Substitutions in a minibinder against a LysR family transcriptional activator

The target was the bacterial LysR family hca operon transcriptional activator, possibly a single domain of it. The site was a largely helical surface that included both ends of the chain.

Target sequence: MELRHLRYFIGVVETGSFTAAAEHLHTAQPSLSRQIRDLEAYVGTTLLTRTSRHLELTNAGRVFLDEARLTLAQAEGFYPISTDGLKRADKLHITFACNWL

Starting 92-residue binder: SSNEEKIMDAPKGKFIFRLLEQNPDNVSEKDALIVIESAKKVVEGVDSEELKTLIKDSLKKVKKAKTSKERLKVLKEFKTKFNKIAIKILNQ

Folding the sequences together gives this model.
């Protein structure tokens, strides 16, 4: 799982459609749907349900949406030293874990 | 990237903990262990004996707990202690 999977989930929620989200994200709808199912398996529960007309968040999906947005906002707010900062990478990992507050 | 894969365990653990807080009478041993194991994966490789000891003790307490209330108490204490240690490391 990577941060792009959070972006994909948010995109599906905000557009209300796998087709529209796939167009916005420059991917195929079957691939997007598969990656959302993989995300659901990774977190251990369903986040989205399809009705005959609508895509809906589960209660777990609403909770995960909040965590996904916070994680992406935190990732955008830091400047990782990609190859040379083991101590800085440790601090970044601790910062993400510490957001339990 | 490898960093992104480790970072993804943070939202997973936080998400599961929030679900358990919403349903405090249904806190399984398996779910409580996942919360602590997710935090462990995020800080894997961090050189801190305090974090290692906290994680080891908290996993042991979850396994010994007999009720949902006891397991949730272990998780709440883990969160508080983890954050205190993390703040000390971040201030070094």
């Amino acid at each position: 799982m990577e941060l792009r999977h959070l972006r994909y989930f948010i995109g599906v929620v905000e557009t209300g459609s796998f087709t529209a989200a796939a167009e916005h994200l420059h991917t195929a709808q079957p691939s997007l749907s598969r990656q959302i199912r993989d995300l659901e398996a990774y977190v251990g529960t369903t986040l989205l349900t399809r009705t005959s007309r609508h895509l809906e968040l589960t209660n777990a999906g609403r909770v995960f949406l909040d965590e996904a947005r916070l994680t992406l906002a935190q990732a955008e707010g830091f400047y990782p030293i990609s190859t040379d900062g083991l101590k800085r990478a440790d601090k970044l990992h601790i910062t993400f874990a510490c957001n339990w507050l | 990237s490898s960093n992104e894969e480790k970072i993804m365990d943070a939202p997973k653990g936080k998400f599961i903990f929030r679900l358990l807080e919403q349903n405090p009478d249904n806190v399984s041993e398996k779910d409580a262990l996942i919360v602590i194991e997710s935090a462990k994966k995020v800080v894997e490789g961090v050189d801190s004996e305090e974090l290692k000891t906290l994680i080891k003790d908290s996993l042991k307490k979850v396994k010994k707990a007999k009720t949902s209330k006891e397991r949730l108490k272990v998780l709440k204490e883990f969160k508080t202690k983890f954050n205190k240690i993390a703040i000390k490391i971040l201030n070094q």

All structures and binding effects described here were computed, and none was measured. Each mutant was made from the running best, initially the starting binder, and compared with it. Substitutions always refer to the binder.

1. M8V/K12W/V46N replaced Met8, which lay against target Met1, Glu2, Leu3, Leu6 and Tyr42; Lys12, which hydrogen-bonded to the Tyr42 backbone; and Val46, beside target Asp90 and Ile94. The combination was predicted to be highly detrimental to binding. No reliable complex emerged. Lost nonpolar contact and a lost hydrogen bond were both plausible causes.

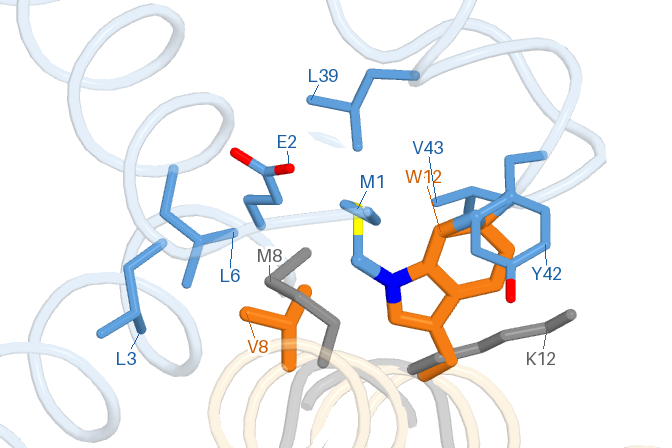
M8V and K12W near target Leu3, Leu6 and Tyr42, with old side chains gray, new ones orange and target residues blue. These views use one predicted model apiece and draw its polar contacts as dashes; some don't hold up in repeat predictions, and the text doesn't count them.

2. E5M/G45R altered loop residues Glu5, near the like-charged target Glu2, and Gly45, which grazed target Asp90. Modelling suggested that the pair severely hindered recognition. The binder could not be placed with confidence. The old contacts did not explain this, although the loop may have needed glycine's flexibility.

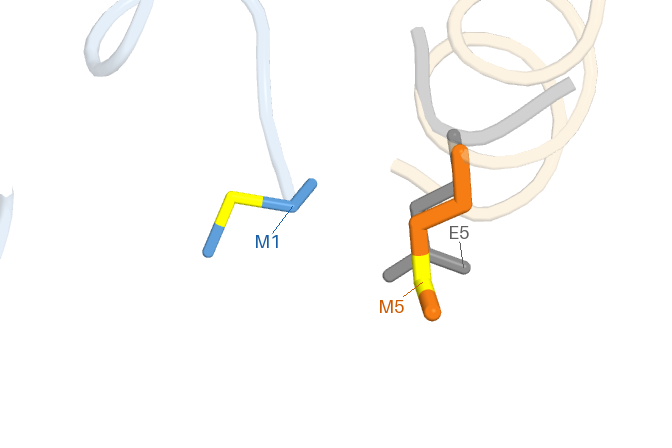
E5M beside target Met1.

3. I7R changed Ile7, in helix 1, which rested against target His93 and Phe96. All told, the mutant was predicted to bind far more weakly. Its position on the target was unresolved. Arginine probably brought a charge into a ring-lined patch suited to a hydrocarbon side chain.

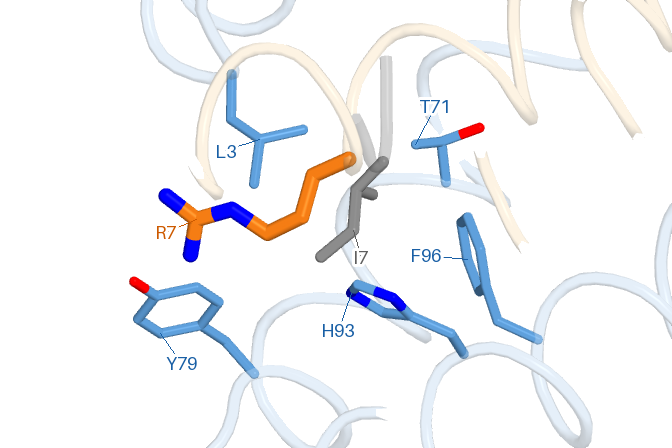
I7R near target Leu3, His93 and Phe96.

4. M8Y/Q22K/N83D altered Met8, between the target's N-terminus and Tyr42; Gln22, hydrogen-bonded to target Asn59; and Asn83, against target Cys98. In short, much worse binding was expected. No dependable binding mode was found. A rigid ring may have fitted poorly in place of flexible methionine, but either new charge could also have mattered.

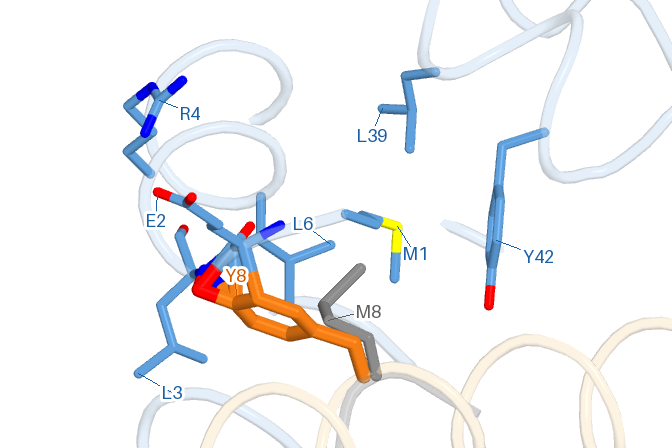
M8Y among target Met1, Leu3, Leu6 and Tyr42.

5. K14L/I16V replaced Lys14, which contacted target Glu67, Asn99 and Trp100 and hydrogen-bonded to the Phe96 backbone, and Ile16, which brushed target Val43. With both in place, predicted affinity was far lower. The complex was uncertain. Leucine could not supply lysine's side-chain hydrogen bond, making K14L the likelier cause.

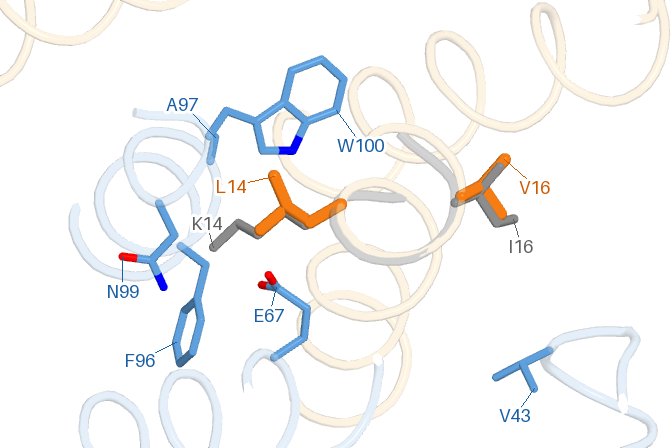
K14L and I16V near target Val43, Glu67, Phe96 and Trp100.

6. Q22N/Q92W changed Gln22, the partner of target Asn59, and the terminal Gln92, which formed a backbone hydrogen bond with target Lys91. These substitutions were predicted to be very harmful to binding. No credible arrangement resulted. Asparagine may have been too short to reach Asn59, or tryptophan too bulky for the terminus.

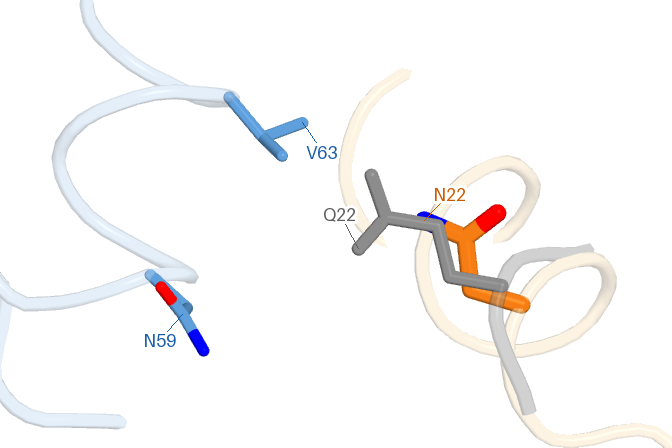
Q22N beside target Asn59 and Val63.

7. K6G/I34K replaced Lys6, in marginal contact with target His93, and Ile34, which had no stable target contact. Modelling suggested enhanced recognition, and the mutant became the running best. Neither new residue engaged the target steadily, but binder Ile7 gained target Leu3, and binder Asn3 switched to a backbone hydrogen bond with His93. Glycine may have let the N-terminal loop settle differently.

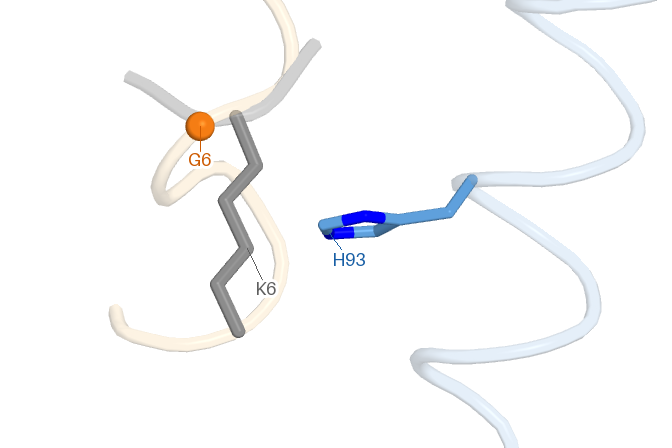
K6G near target His93.

8. K14V/L19R/A39K altered Lys14, then hydrogen-bonded to the backbone of target Phe96 and Cys98; Leu19, against target Ala60 and Val63; and Ala39, which skimmed target Trp100. Overall, the mutant was predicted to bind much more weakly. It lacked a trustworthy placement. Removing a hydrogen-bond donor and putting charges beside nonpolar surfaces could each have contributed.

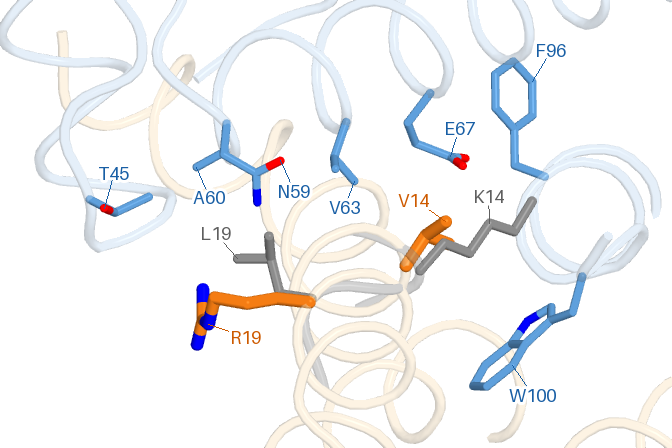
K14V and L19R, overlaid on the earlier design's pose, with target Ala60, Val63, Phe96 and Trp100.

9. E5R reversed the charge of Glu5, which by then formed a backbone hydrogen bond with target His93. Worse binding was the predicted result. Arg5 made only glancing contact with His93, and binder Asn3 also lost its backbone bond to that residue. The substitution apparently unsettled the loop.

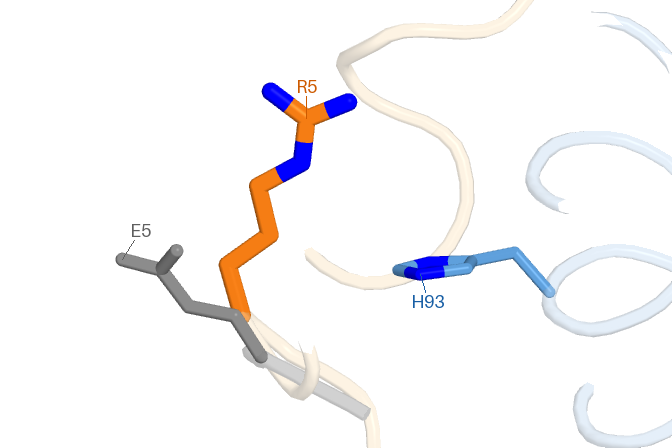
E5R beside target His93.

10. A10H/V43I/I87R changed Ala10, against target Phe96; Val43, against target Ile94; and Ile87, at the fringe of target Cys98. Once these were introduced, computed affinity fell steeply. No well-defined complex formed in the model. Histidine may have crowded Phe96, although its effect was not isolated.

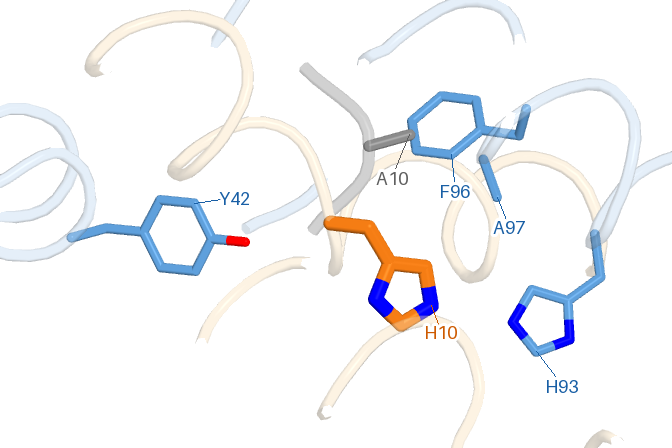
A10H near target His93, Phe96 and Ala97.

11. K12L/K14V replaced the lysines that hydrogen-bonded to the target backbone, Lys12 at Tyr42 and Lys14 at Phe96 and Cys98. The pair was predicted to be strongly detrimental to binding. Leu12 contacted target Tyr42 and Val43, and Val14 met Cys98 and Trp100, but the hydrogen bonds vanished. Binder Asn3 and Ile7 also lost target His93, and binder Phe17 lost Trp100. Nonpolar contact seemed a poor replacement for the lysine amines.

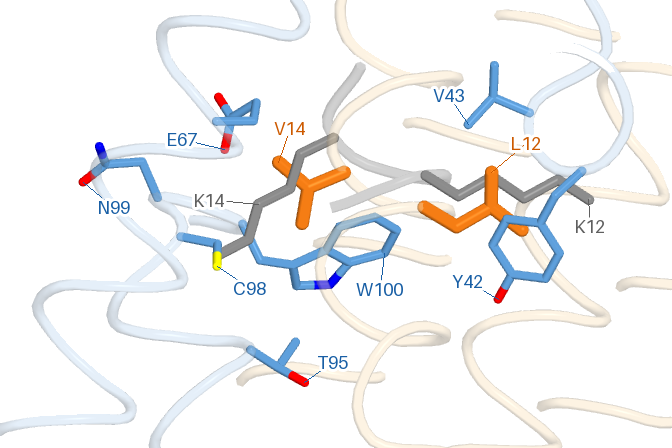
K12L and K14V with target Tyr42, Val43, Cys98 and Trp100.

12. N3E/I89L altered Asn3, backbone-bonded to target His93, and Ile89, against target Ile94. The model indicated improved recognition, and this mutant became the running best. Glu3 kept the backbone bond and added a salt bridge to target Arg88. Leu89 retained Ile94, and binder Lys12 gained target Val43. The new charge pair was the most plausible source of the improvement.

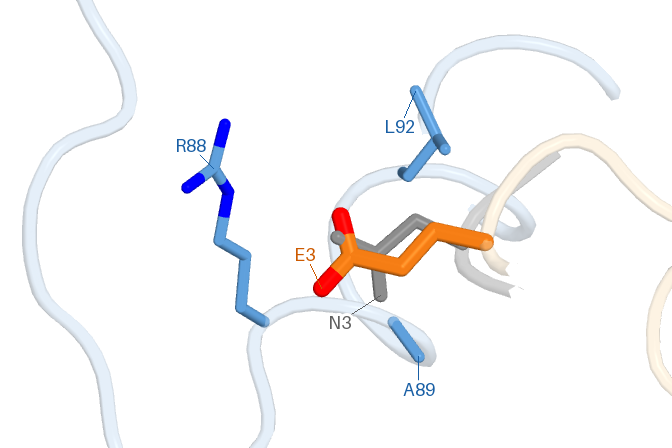
N3E near target Arg88, Ala89 and Leu92.

13. K12I/G13A/V42T changed Lys12, which contacted target Tyr42 and Val43; Gly13, with no steady partner; and Val42, against target His93 and Ala97. Altogether, far weaker binding was predicted. Thr42 preserved valine's contacts and Ala13 reached target Trp100, but Ile12 lacked the hydrogen bond to the Tyr42 backbone. Binder Met8 and Asp9 also lost interactions with Tyr42, suggesting that lysine had helped secure this region.

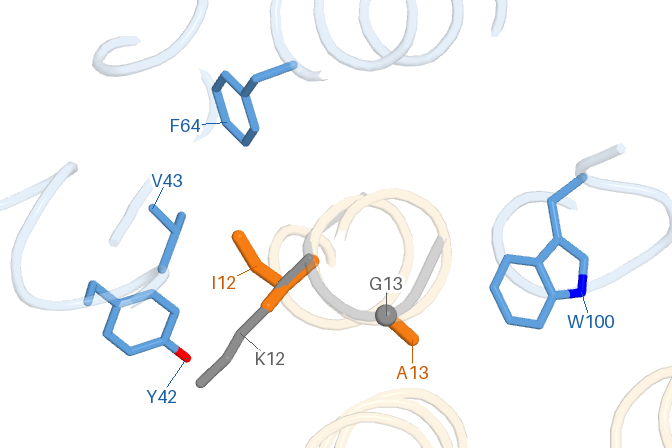
K12I and G13A with target Tyr42, Val43 and Trp100.

14. L19F/L89I replaced Leu19, against target Ala60 and Val63, and Leu89, against target Ile94. In brief, binding was expected to be much worse. The binder found no convincing position. Because earlier designs had accommodated Ile89, suspicion fell on phenylalanine, which was perhaps too bulky for this surface.

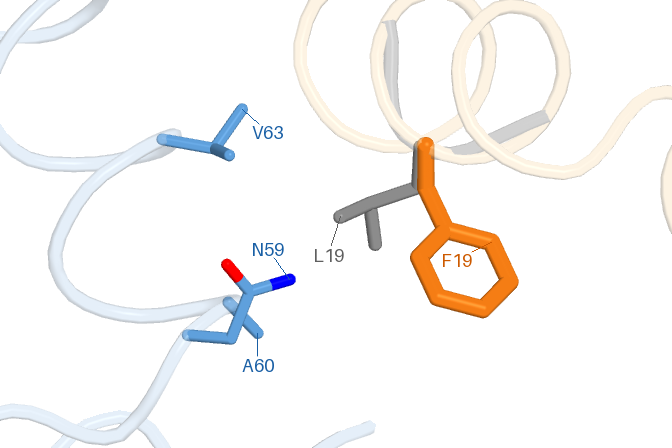
L19F, overlaid on the earlier design's pose, with target Asn59, Ala60 and Val63.

15. R18V/V42A shortened Arg18, which contacted target Val63 and formed a salt bridge with Glu67, and Val42, which lay against target His93 and Ala97. With these substitutions, predicted affinity dropped sharply. The bound arrangement was unreliable. The smaller side chains probably gave up both the charge pair and nonpolar contact.

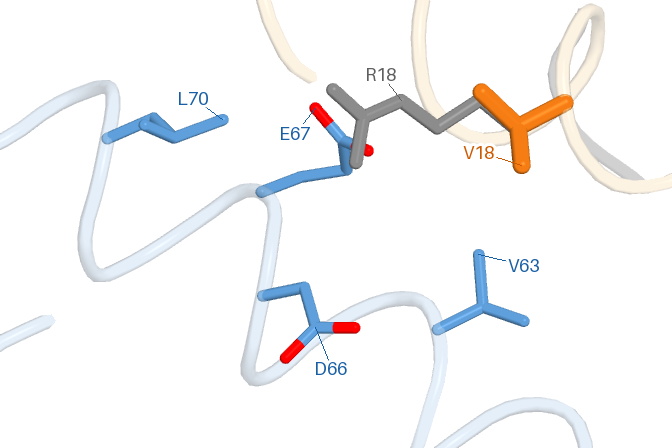
R18V near target Val63, Asp66 and Glu67.

16. A39I enlarged Ala39, in helix 2, which then had no persistent target contact. This was predicted to benefit binding, and the mutant became the running best. Ile39 reached target Trp100, while binder Arg18 and Lys79 gained contacts with target Leu101. Covering more of the tryptophan ring apparently outweighed contacts lost elsewhere with target Val43, Leu92 and Ala97.

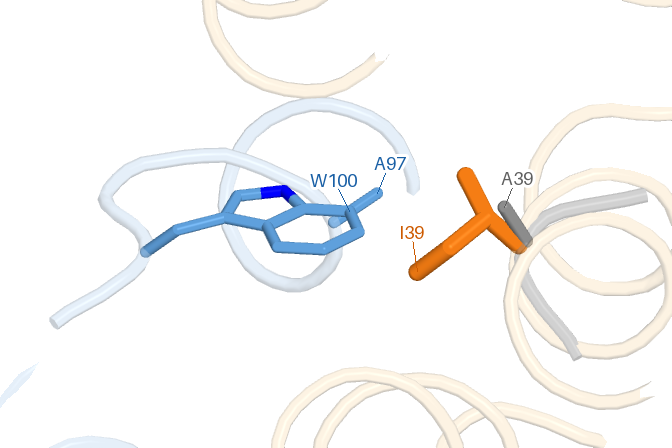
A39I beside target Ala97 and Trp100.

17. I16Y/V43M/L54V altered Val43, against target Ile94, and Ile16 and Leu54, neither in steady contact with the target. Modelling pointed to better recognition, making this the running best. Tyr16 lay against target Val43 and hydrogen-bonded to its backbone, Met43 kept Ile94, and Val54 made no stable contact. Binder Leu51 gained Ile94 as Leu89 lost it, and binder Phe15 lost target Leu47. Tyrosine's reach and hydroxyl offered a likely, though unisolated, explanation.

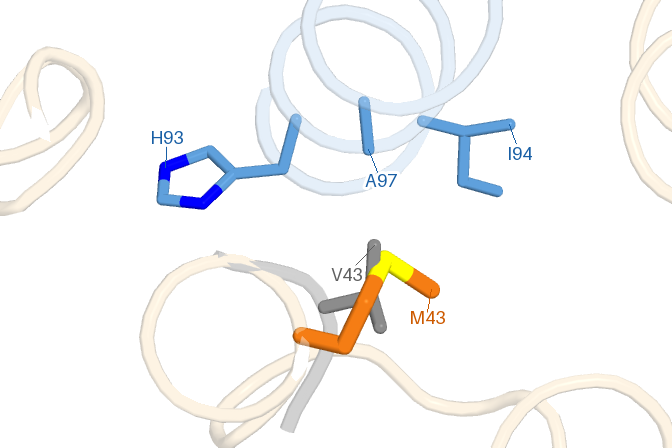
V43M near target His93, Ile94 and Ala97.

18. M8I/L90N replaced Met8, still between the target's N-terminus and Tyr42, and Leu90, against target Lys91, Ile94 and Thr95. On the whole, the mutant was predicted to bind far more weakly. Its placement was indeterminate. Branched isoleucine may have lacked methionine's reach, and polar asparagine probably suited Ile94 poorly.

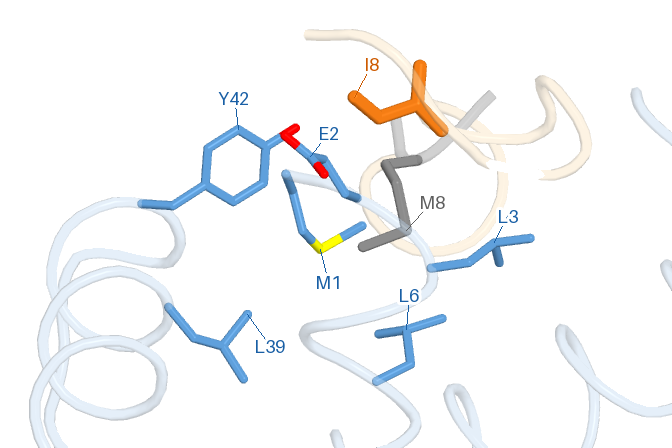
M8I among target Met1, Leu3, Leu6 and Tyr42.

19. K79M changed Lys79, in helix 4, which lay along target Trp100 and hydrogen-bonded to the Leu101 backbone. Put briefly, much worse binding was predicted. No reliable complex was obtained. Methionine offered similar length without the amine, suggesting that the charge or hydrogen bond mattered at the target's C-terminus.

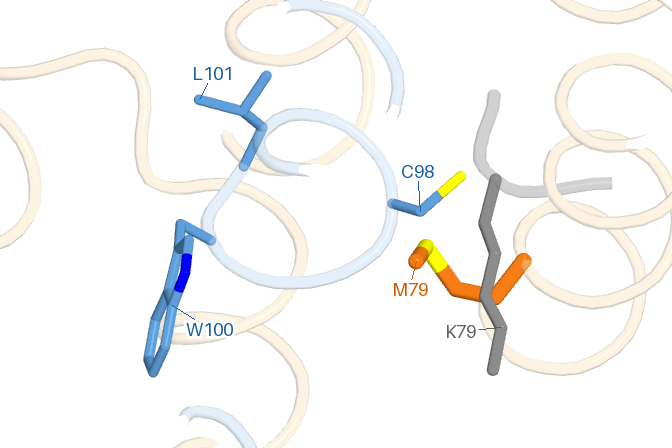
K79M near target Cys98, Trp100 and Leu101.

The best design overall was mutant 17, which carried N3E/K6G/I16Y/I34K/A39I/V43M/L54V/I89L. It was predicted to bind far better than the starting binder, with a confidently modelled interface.

Final sequence: SSEEEGIMDAPKGKFYFRLLEQNPDNVSEKDALKVIESIKKVMEGVDSEELKTVIKDSLKKVKKAKTSKERLKVLKEFKTKFNKIAIKLLNQ

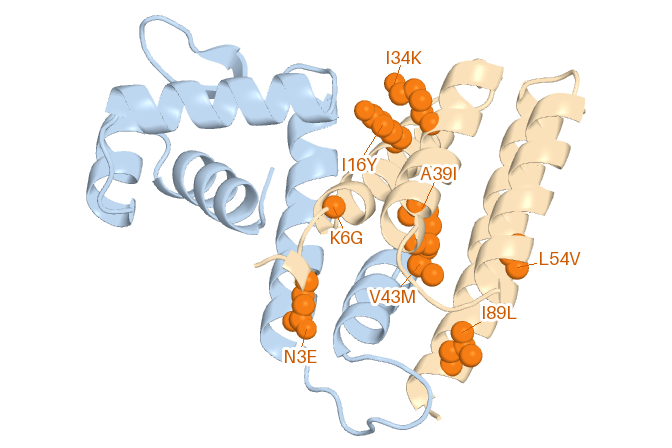
The final complex, with the target pale blue, the binder pale orange and side chains that differ from the start as orange spheres.

The predictions favored nonpolar side chains over the target's hydrophobic patches. Binder Ile7 and Ala10 covered target Phe96, flexible Met8 spanned Leu3, Leu6 and Tyr42, and Phe15 and Leu19 lay over Ala60 and Val63. Binder Phe17, Val35, Ile39 and Phe78 surrounded target Trp100, while Met43, Val46, Leu51 and Leu90 met target Ile94.

They also favored polar groups that could reach specific partners: binder Lys12, Lys14, Tyr16 and Lys79 for the target backbone, Glu3 for target Arg88, and Gln22 for target Asn59.

Single substitutions supported isoleucine at binder position 39 and argued against arginine at 5 or 7 and methionine at 79. Evidence from combined substitutions was less certain, but it disfavored nonpolar replacements for Lys12 and Lys14, branched or aromatic replacements for Met8, and charge or extra bulk at 19.